# An antibody Fv against an Asgard SCP2 domain-containing protein

The target was an SCP2 domain-containing protein from the Asgard group.

Target sequence: MIASKLYNFLEGYFPNNPGLMNFLKPGAMWEYIIKSPNLDGEQSQTVLTFHLLKQSDDSLEMVEGPAPAKPDLILYFTEKAILNIITGSPPAEQYYDLYRKIMTHPTEDMDIDYKINKSRLKLWRKGYRLWSKIYKFSHIRR

Starting Fv, with each chain numbered sequentially: VH: DVQLQESGPGLVKPSQSLSLTCTVTGYSITSGHGLNWIRQFPGNELEWMGYISSSGSTYYNPSLKSRISITRDTSKNQFFLQLNPVTTEDTATYYCARATSGSSILGYWGQGTLVTVSA VL: DIKMTQSPSLMSASPGEKVTMTCSASSSIFAAYWYQQKPRSSPKPWIYLTSKLASGVPARFSGSGSGTSYSLTISSMEAEDAATYYCQQIFSSPETFGAGTKLEIK

Predicted starting complex, target first:
């Protein structure tokens, strides 16, 4: 899929779903890296990079390109994985259920990974302890 | 009130260049959505020709083998298509089209302009 | 290139009949898109992401499918539904359309 078209498609979902960052303080920031599948020994390529910034309790800003400062989380999706999750316009709980399903049963073209990019103390001060407990994020292992 | 309108010559000779303009009203061409050029042959087959993003990046159908150029003029809010050289097989109705927000379906189409390539 | 093959190329139906047309992709795609076109008119958005109706599309239309096999269904044919329907994929470059199914009213 053409990267700018993929971005426009994802922009129809993420800004309209501030619940993804429920319990986090304004200033929470995630970087998304969308990858091509790793097929036939070919190394996967970055297709699209964007970031989300929680501006207020009801507002997520979505911006194309890498985060301008160190993000809290870096999230890696294959193109098919992120499209599969958001196609139904799921609320946050369903989004994270689908996320965990793919995370636990990955395929070459359906894969998800993440990096916790700040210390746990810094993340807990931003509300990640409750967020990770509610959405079971800290229990996701590959 | 997004509107797209194609314009250009209806008749072009083989081996010459085809040049078309898509005039856009109702949104700024730099403000998030790019433009597709699509043609429809006399047998009604549709072909995606290419796309220019809101940032100006271009993507082309490989079948057009570097004959295609898509450009824009942001001050005039216009997109352009060039196809050079043309043959009689390039006779078609040419559309410019833009996606509807959040769905990527082509929700806005111009009326189309017929271009006949004939000696 | 992913080839989109539509079947049948031509069909007709009486008012009230159920209509189903198909679109096959030469390799797996994420979703199908559908357009309606009437003579002397531009294509209109009809169904996106396989099953979601575009704005203004009557509820008698539905779409389904996955992988390489997709369909458009009209639960009860109306005269205004006579048109040509095109499927499209946008997930592999180049973006490609099917050759169309022309639907006529009996």
């Amino acid at each position: 899929m053409i990267a700018s078209k993929l971005y426009n498609f994802l922009e129809g979902y993420f800004p309209n779903n501030p619940g993804l960052m429920n319990f986090l303080k304004p200033g929470a920031m995630w970087e998304y890296i969308i990858k091509s599948p790793n097929l036939d020994g070919e190394q996967s390529q970055t297709v699209l990079t964007f970031h989300l910034l929680k501006q207020s309790d009801d507002s997520l800003e979505m911006v194309e390109g890498p985060a301008p400062a160190k993000p809290d989380l870096i999230l890696y999706f294959t193109e098919k994985a992120i499209l599969n999750i958001i196609t139904g316009s799921p609320p946050a709980e369903q989004y994270y259920d689908l996320y965990r399903k793919i995370m636990t049963h990955p395929t070459e073209d359906m894969d998800i990974d993440y990096k916790i990019n700040k210390s746990r103390l810094k993340l807990w001060r931003k509300g990640y302890r409750l967020w990770s407990k509610i959405y079971k994020f800290s229990h996701i292992r590959r | 009130d997004v509107q797209l309108q194609e314009s250009g010559p209806g008749l072009v000779k083989p081996s010459q260049s085809l040049s078309l303009t898509c005039t856009v009203t109702g949104y700024s061409i730099t403000s998030g959505h790019g433009l597709n050029w699509i043609r429809q042959f006399p047998g009604n087959e549709l072909e995606w020709m290419g796309y220019i993003s809101s940032s100006g990046s271009t993507y082309y159908n490989p079948s057009l083998k570097s004959r295609i150029s898509i450009t824009r003029d942001t001050s005039k809010n216009q997109f352009f298509l060039q196809l050079n050289p043309v043959t009689t097989e390039d006779t078609a109705t040419y559309y410019c089209a833009r996606a509807t927000s959040g769905s990527s379906i082509l929700g806005y189409w111009g009326q189309g302009t017929l271009v006949t390539v004939s000696a | 290139d992913i080839k989109m093959t539509q079947s049948p190329s031509l069909m007709s139906a009486s008012p009230g009949e159920k209509v189903t047309m198909t679109c096959s992709a030469s390799s797996s795609i994420f979703a199908a898109y559908w357009y309606q076109q009437k003579p002397r008119s531009s294509p209109k958005p009809w169904i996106y992401l396989t099953s979601k109706l575009a704005s203004g599309v009557p509820a008698r239309f539905s779409g389904s499918g996955s992988g390489t096999s997709y369909s458009l269904t009209i639960s009860s044919m109306e005269a205004e539904d006579a048109a040509t329907y095109y499927c499209q994929q946008i997930f592999s470059s180049p973006e490609t359309f099917g050759a169309g199914t022309k639907l006529e009213i009996k």

All structures here were modelled, so every effect on binding is a prediction rather than a measurement.

## Around the target's Ser4, Lys5 and Phe9

The first design introduced tryptophan in place of heavy-chain Asn36 and tyrosine in place of light-chain Leu49, and what followed was a steep decline in predicted binding relative to the starting Fv, the initial reference. Asn36 had hydrogen-bonded to the target's Lys5, while Leu49 had rested against its Phe9 and Thr87. The variant could not be placed reliably on the target. Crowding by the larger rings was plausible, but neither swap could be blamed individually.

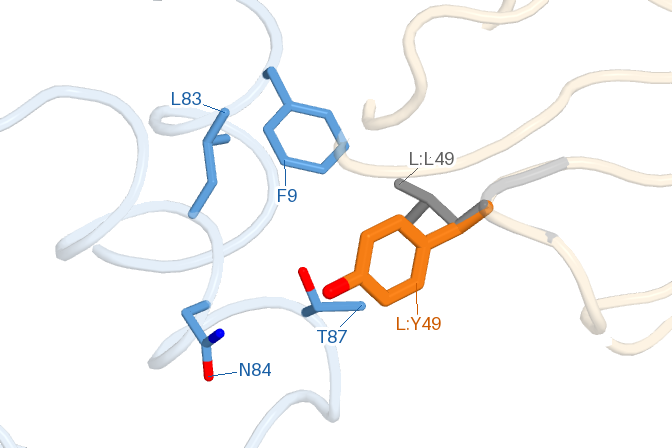
Tyrosine (orange) in place of light-chain Leu49 (gray), laid onto the earlier pose, with target Phe9, Leu83, Asn84 and Thr87 in blue. In every panel, a dashed line is a polar contact in that particular model; the description keeps to bonds found in a majority of the models.

With threonine in place of heavy-chain Ser53, computed affinity decreased sharply. The serine in CDR-H2 had only grazed the target's Ser4, yet its replacement left no trustworthy pose. Threonine branches right beside the backbone, which may have been awkward here, though so faint a contact did not explain the size of the loss. The starting Fv remained the reference.

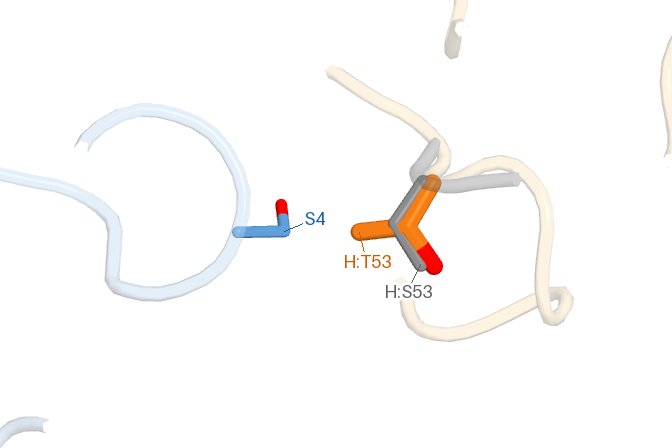
Threonine in place of heavy-chain Ser53, laid onto the earlier pose beside target Ser4.

## The heavy-chain loops along Lys5 to Glu11

Compared with the reference, the design carrying threonine in place of heavy-chain His33 and lysine in place of heavy-chain Ser101 showed a large gain in predicted affinity. His33 had brushed the target's Asn8, whereas threonine settled against it. Ser101 had lacked a steady partner, but the long, positive lysine lay along the target's Glu11 and formed a salt bridge with it.

Target Asn8 also traded its hydrogen bond with the heavy-chain Gly32 backbone for bonds with the Gly102 backbone and Ser104 in CDR-H3. Light-chain Lys52 gained a bond to target Ser89, while Leu49 left target Thr87. The charge pair was an attractive explanation, but the swaps were never separated. Both were kept in the new reference.

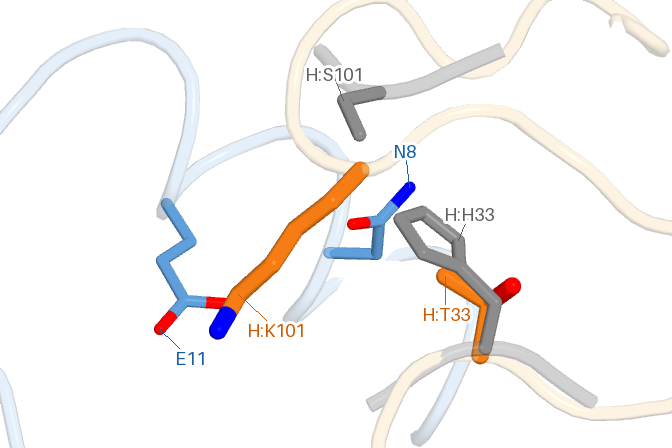
Lysine in place of heavy-chain Ser101 and threonine in place of heavy-chain His33, with target Asn8 and Glu11.

Introducing methionine in place of heavy-chain Ser104 brought an improvement in modelled binding. Serine's hydrogen bond to the target's Asn8 gave way to packing across its Lys5, Asn8 and Phe9. A flexible, nonpolar side chain probably suited the surface formed by the lysine's hydrocarbon stem and the phenylalanine ring. Heavy-chain Gly102 now bonded to target Asn8 backbone to backbone, although heavy-chain Tyr51 lost its hydrogen bond to target Ser4. This design became the reference.

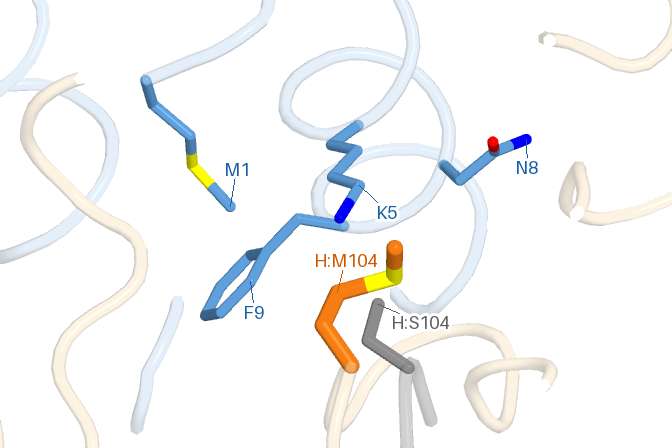
Methionine in place of heavy-chain Ser104, with target Met1, Lys5, Asn8 and Phe9.

Predicted affinity was essentially maintained with glutamate in place of heavy-chain Ala99. Alanine had made no lasting contact, while glutamate reached the target's Lys5 and formed a salt bridge. That lysine already had partners in heavy-chain Asn36 and light-chain Glu95, so another may barely have repaid the cost of stripping water from a charged group. The swap was not kept.

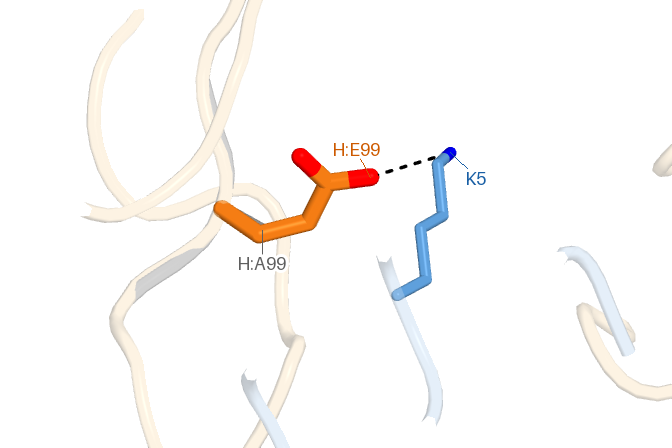
Glutamate in place of heavy-chain Ala99, with target Lys5.

## CDR-H2 and the base of CDR-H1

Against the reference, the design with arginine in place of heavy-chain Asn36 and glycine in place of heavy-chain Tyr51 showed a severe loss of computed affinity. Asn36 had bonded to the target's Lys5, and Tyr51 had covered its Ile2 and Lys5. No dependable pose emerged. Arginine could have repelled the lysine, and glycine removed an entire aromatic surface, so either might have been responsible. Both were discarded.

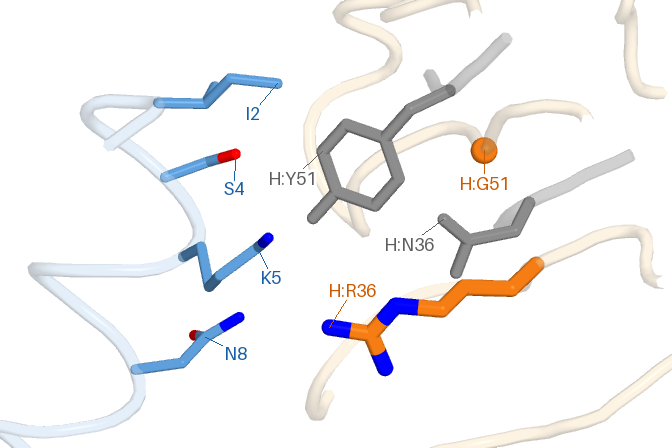
Glycine in place of heavy-chain Tyr51 and arginine in place of heavy-chain Asn36, with target Ile2, Ser4, Lys5 and Asn8.

## CDR-H3 and CDR-L2 beside Phe9

Putting asparagine in place of heavy-chain Ser103 gave no appreciable shift in predicted binding. Both small polar residues merely skimmed the target's Phe9, suggesting that this side chain contributed little directly. Serine stayed in the reference.

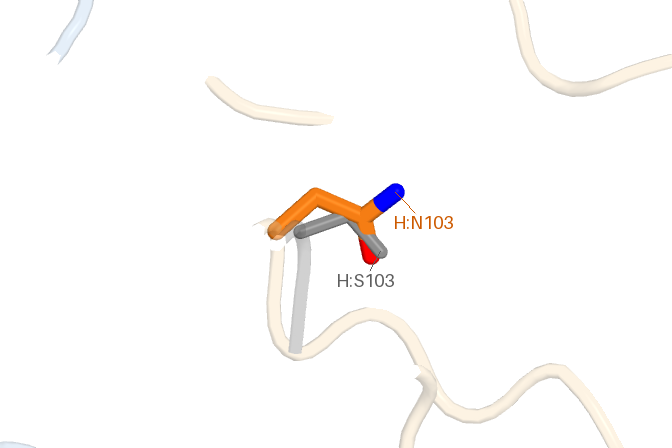
Asparagine in place of heavy-chain Ser103, with no target residue near enough to be drawn.

One position earlier, with serine in place of heavy-chain Gly102, modelled affinity decreased. Glycine's backbone hydrogen bond to the target's Asn8 disappeared, leaving only glancing contacts between serine and target Phe9 and Gly12. Having no side chain, glycine can adopt backbone angles and close approaches that other residues find difficult, and the bond may have depended on this. Glycine was retained.

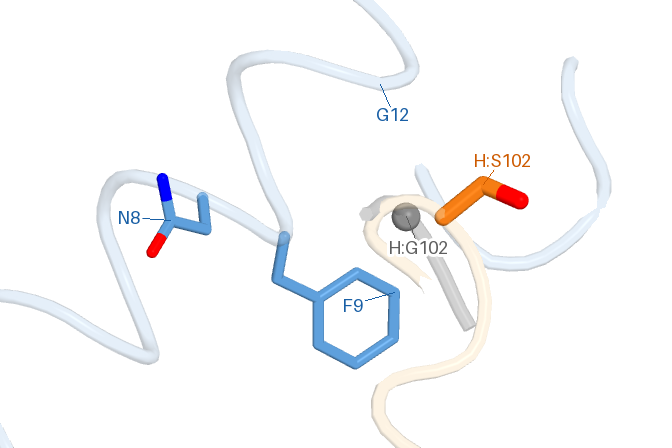
Serine in place of heavy-chain Gly102, with target Asn8, Phe9 and Gly12.

Relative to the reference, the design carrying proline in place of light-chain Leu49 showed no real change in predicted affinity. Leucine had leaned on the target's Phe9, whereas proline just reached its Thr87. Light-chain Ile90 and Phe91 shifted their packing from target Met1 to Phe9, perhaps compensating. Light-chain Phe30 also picked up target Lys80, while Lys52 lost a bond to the target's Thr87 backbone. Leucine was kept.

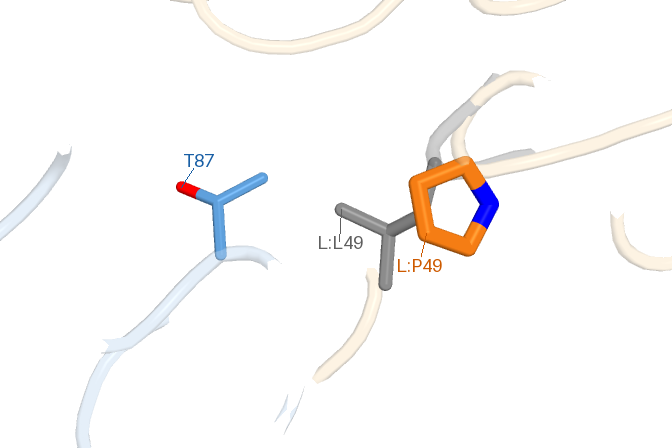
Proline in place of light-chain Leu49 beside target Thr87, with the old binder laid onto the new pose.

## The heavy-chain aromatics around Ile2

Introducing asparagine in place of heavy-chain Tyr51 and arginine in place of heavy-chain Tyr59 produced a large decline in computed binding. Both tyrosines had pressed against the target's Ile2, with Tyr51 also covering its Lys5. The variant had no credible bound arrangement. Polar and charged replacements were probably poor substitutes for rings around a hydrophobic isoleucine, and the reference stood.

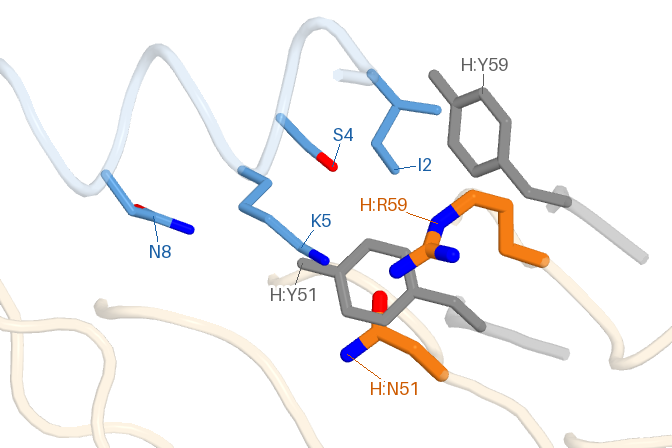
Arginine in place of heavy-chain Tyr59 and asparagine in place of heavy-chain Tyr51, with target Ile2, Ser4, Lys5 and Asn8.

With arginine in place of heavy-chain Tyr51 and aspartate in place of light-chain Ile90, predicted affinity decreased drastically. Ile90 had lain against the target's Met1, so both swaps put charge where nonpolar packing had been, and arginine may also have repelled target Lys5. Again the pose was unreliable, and neither swap was kept. Every design lacking Tyr51 had fared badly, although each carried a second swap.

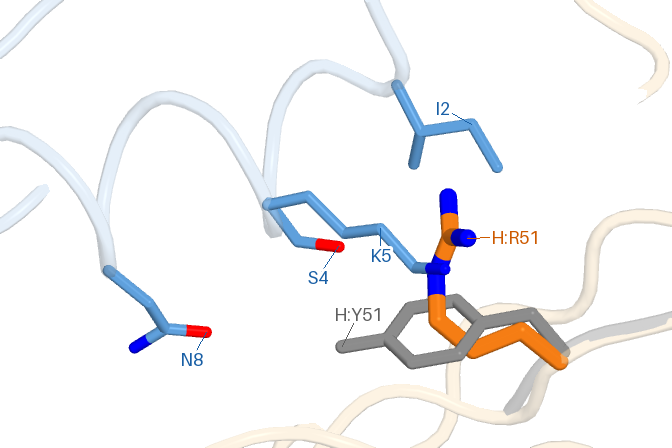
Arginine in place of heavy-chain Tyr51, laid onto the earlier pose, with target Ile2, Ser4, Lys5 and Asn8.

Compared with the reference, the design with leucine in place of heavy-chain Thr33 and phenylalanine in place of heavy-chain Tyr59 showed a loss of modelled affinity. Leucine still met the target's Asn8, and phenylalanine still met its Ile2. However, heavy-chain Gly102 lost its backbone bond to target Asn8, which may have outweighed a new contact between light-chain Phe30 and target Lys80. The bulkier leucine might have disturbed that bond, but tyrosine's missing hydroxyl could also have mattered. Both swaps were dropped.

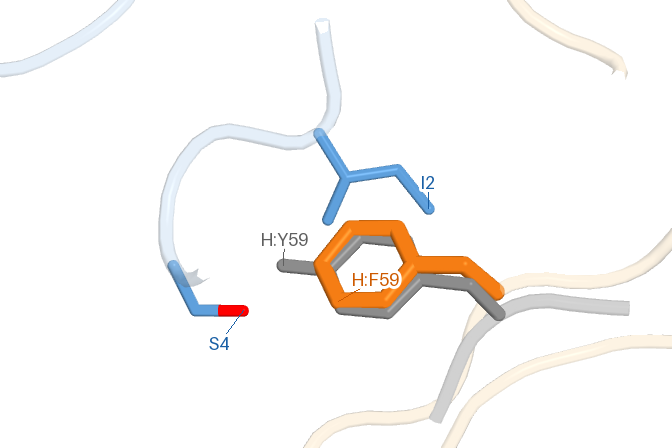
Phenylalanine in place of heavy-chain Tyr59, with target Ile2 and Ser4.

## CDR-H2 and CDR-L3 at the target's N-terminal end

Putting aspartate in place of heavy-chain Ser53 and threonine in place of light-chain Ser93 gave an improvement in predicted binding. Where serine had grazed the target's Ser4, aspartate nestled against it and formed a hydrogen bond. Unlike the threonine tried there earlier, aspartate branches farther from the backbone and offers a carboxylate well suited to a hydroxyl partner.

Light-chain Thr93 lightly touched target Met1 and Ile2, where serine had had no consistent contact. Light-chain Phe30 and Phe91 also gained packing against target Lys80 and Phe9, respectively. The bond to Ser4 plausibly helped, but neither swap was tested alone. Both were carried into the new reference.

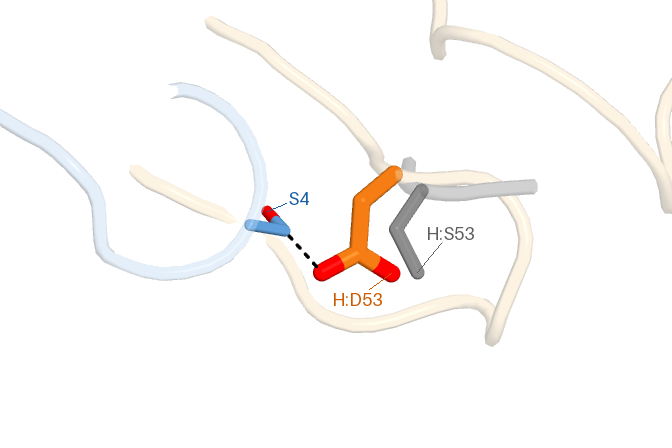
Aspartate in place of heavy-chain Ser53, with target Ser4.

## CDR-H3 and CDR-L1 near Gly12 and Thr87

With glutamine in place of heavy-chain Gly102 and tryptophan in place of light-chain Phe30, computed affinity decreased. Glutamine lay against the target's Gly12, but the backbone bond to its Asn8 was gone, as was heavy-chain Met104's packing on that residue. Phe30 had spanned target Lys80, Leu83, Asn84 and Thr87, whereas tryptophan met Met1, Phe9 and Leu83 and hydrogen-bonded to Thr87. Losing glycine could have explained the decline, leaving tryptophan's own effect unknown. The reference was unchanged.

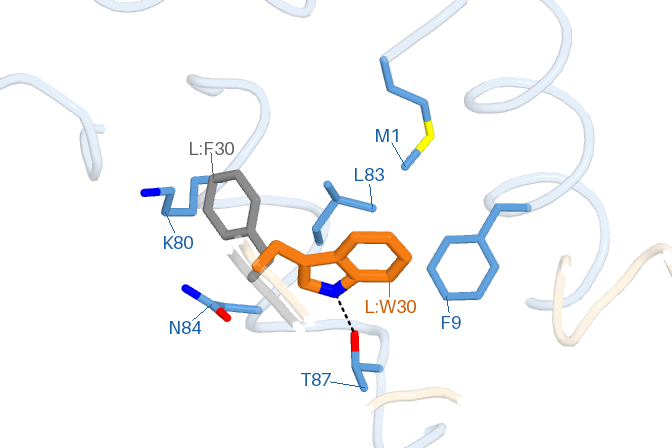
Tryptophan in place of light-chain Phe30, with target Met1, Phe9, Lys80, Leu83, Asn84 and Thr87 and the old binder laid onto the new pose.

Against the reference, the design carrying phenylalanine in place of heavy-chain Gly102 showed a loss of predicted affinity. The ring reached the target's Phe9, Gly12 and Thr87, but the backbone bond to its Asn8 vanished again. Light-chain Lys52 and Phe91 also lost their contacts with target Ser89 and Phe9, respectively. Small, polar and aromatic replacements had all forfeited the Asn8 bond, suggesting that the loop's backbone geometry mattered more than added surface. Glycine stayed.

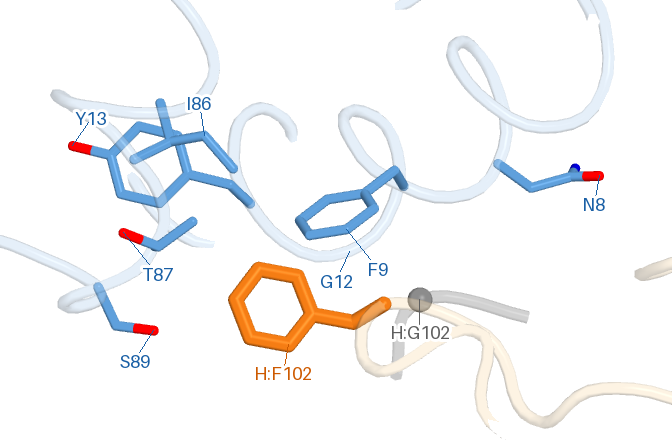
Phenylalanine in place of heavy-chain Gly102, with target residues including Asn8, Phe9, Gly12 and Thr87.

## The whole interface

The best design combined heavy-chain Thr33, Asp53, Lys101 and Met104 with light-chain Thr93. Its interface was modelled with confidence, and it was predicted to bind far better than the starting Fv.

Final Fv: VH: DVQLQESGPGLVKPSQSLSLTCTVTGYSITSGTGLNWIRQFPGNELEWMGYIDSSGSTYYNPSLKSRISITRDTSKNQFFLQLNPVTTEDTATYYCARATKGSMILGYWGQGTLVTVSA VL: DIKMTQSPSLMSASPGEKVTMTCSASSSIFAAYWYQQKPRSSPKPWIYLTSKLASGVPARFSGSGSGTSYSLTISSMEAEDAATYYCQQIFSTPETFGAGTKLEIK

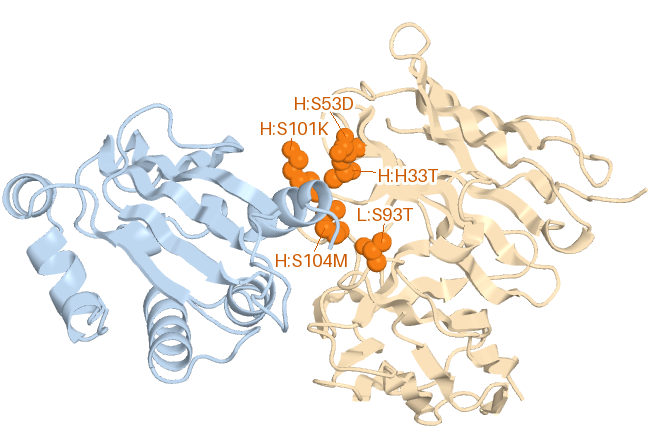
The final complex, with the target in pale blue, the binder in pale orange and side chains that differ from the start as orange spheres.

The predictions favored a binder that gripped the target's N-terminal stretch with well-matched chemistry. Heavy-chain Trp48, Tyr51 and Tyr59 supplied aromatic cover for target Ile2, and flexible, nonpolar Met104 spanned target Lys5, Asn8 and Phe9. Target Lys5 was paired with neutral heavy-chain Asn36 and acidic light-chain Glu95, and an additional acid brought no benefit. Target Asn8 was best served by heavy-chain Gly102 with compact Thr33 nearby. The favored designs also offered heavy-chain Lys101 to target Glu11 and Asp53 to target Ser4, though each arrived with another swap.

On the light chain, hydrophobic Phe30, Ile90 and Phe91 together covered target Met1, Phe9 and the helix from Lys80 to Thr87. Light-chain position 49 tolerated proline, and heavy-chain position 103 tolerated asparagine. The predictions argued most directly against a side chain at heavy-chain position 102 or threonine at 53. On the weaker evidence of paired swaps, they also disfavored bulky residues at heavy-chain position 36 and polar or charged replacements for the nonpolar cover over the target's Met1 and Ile2.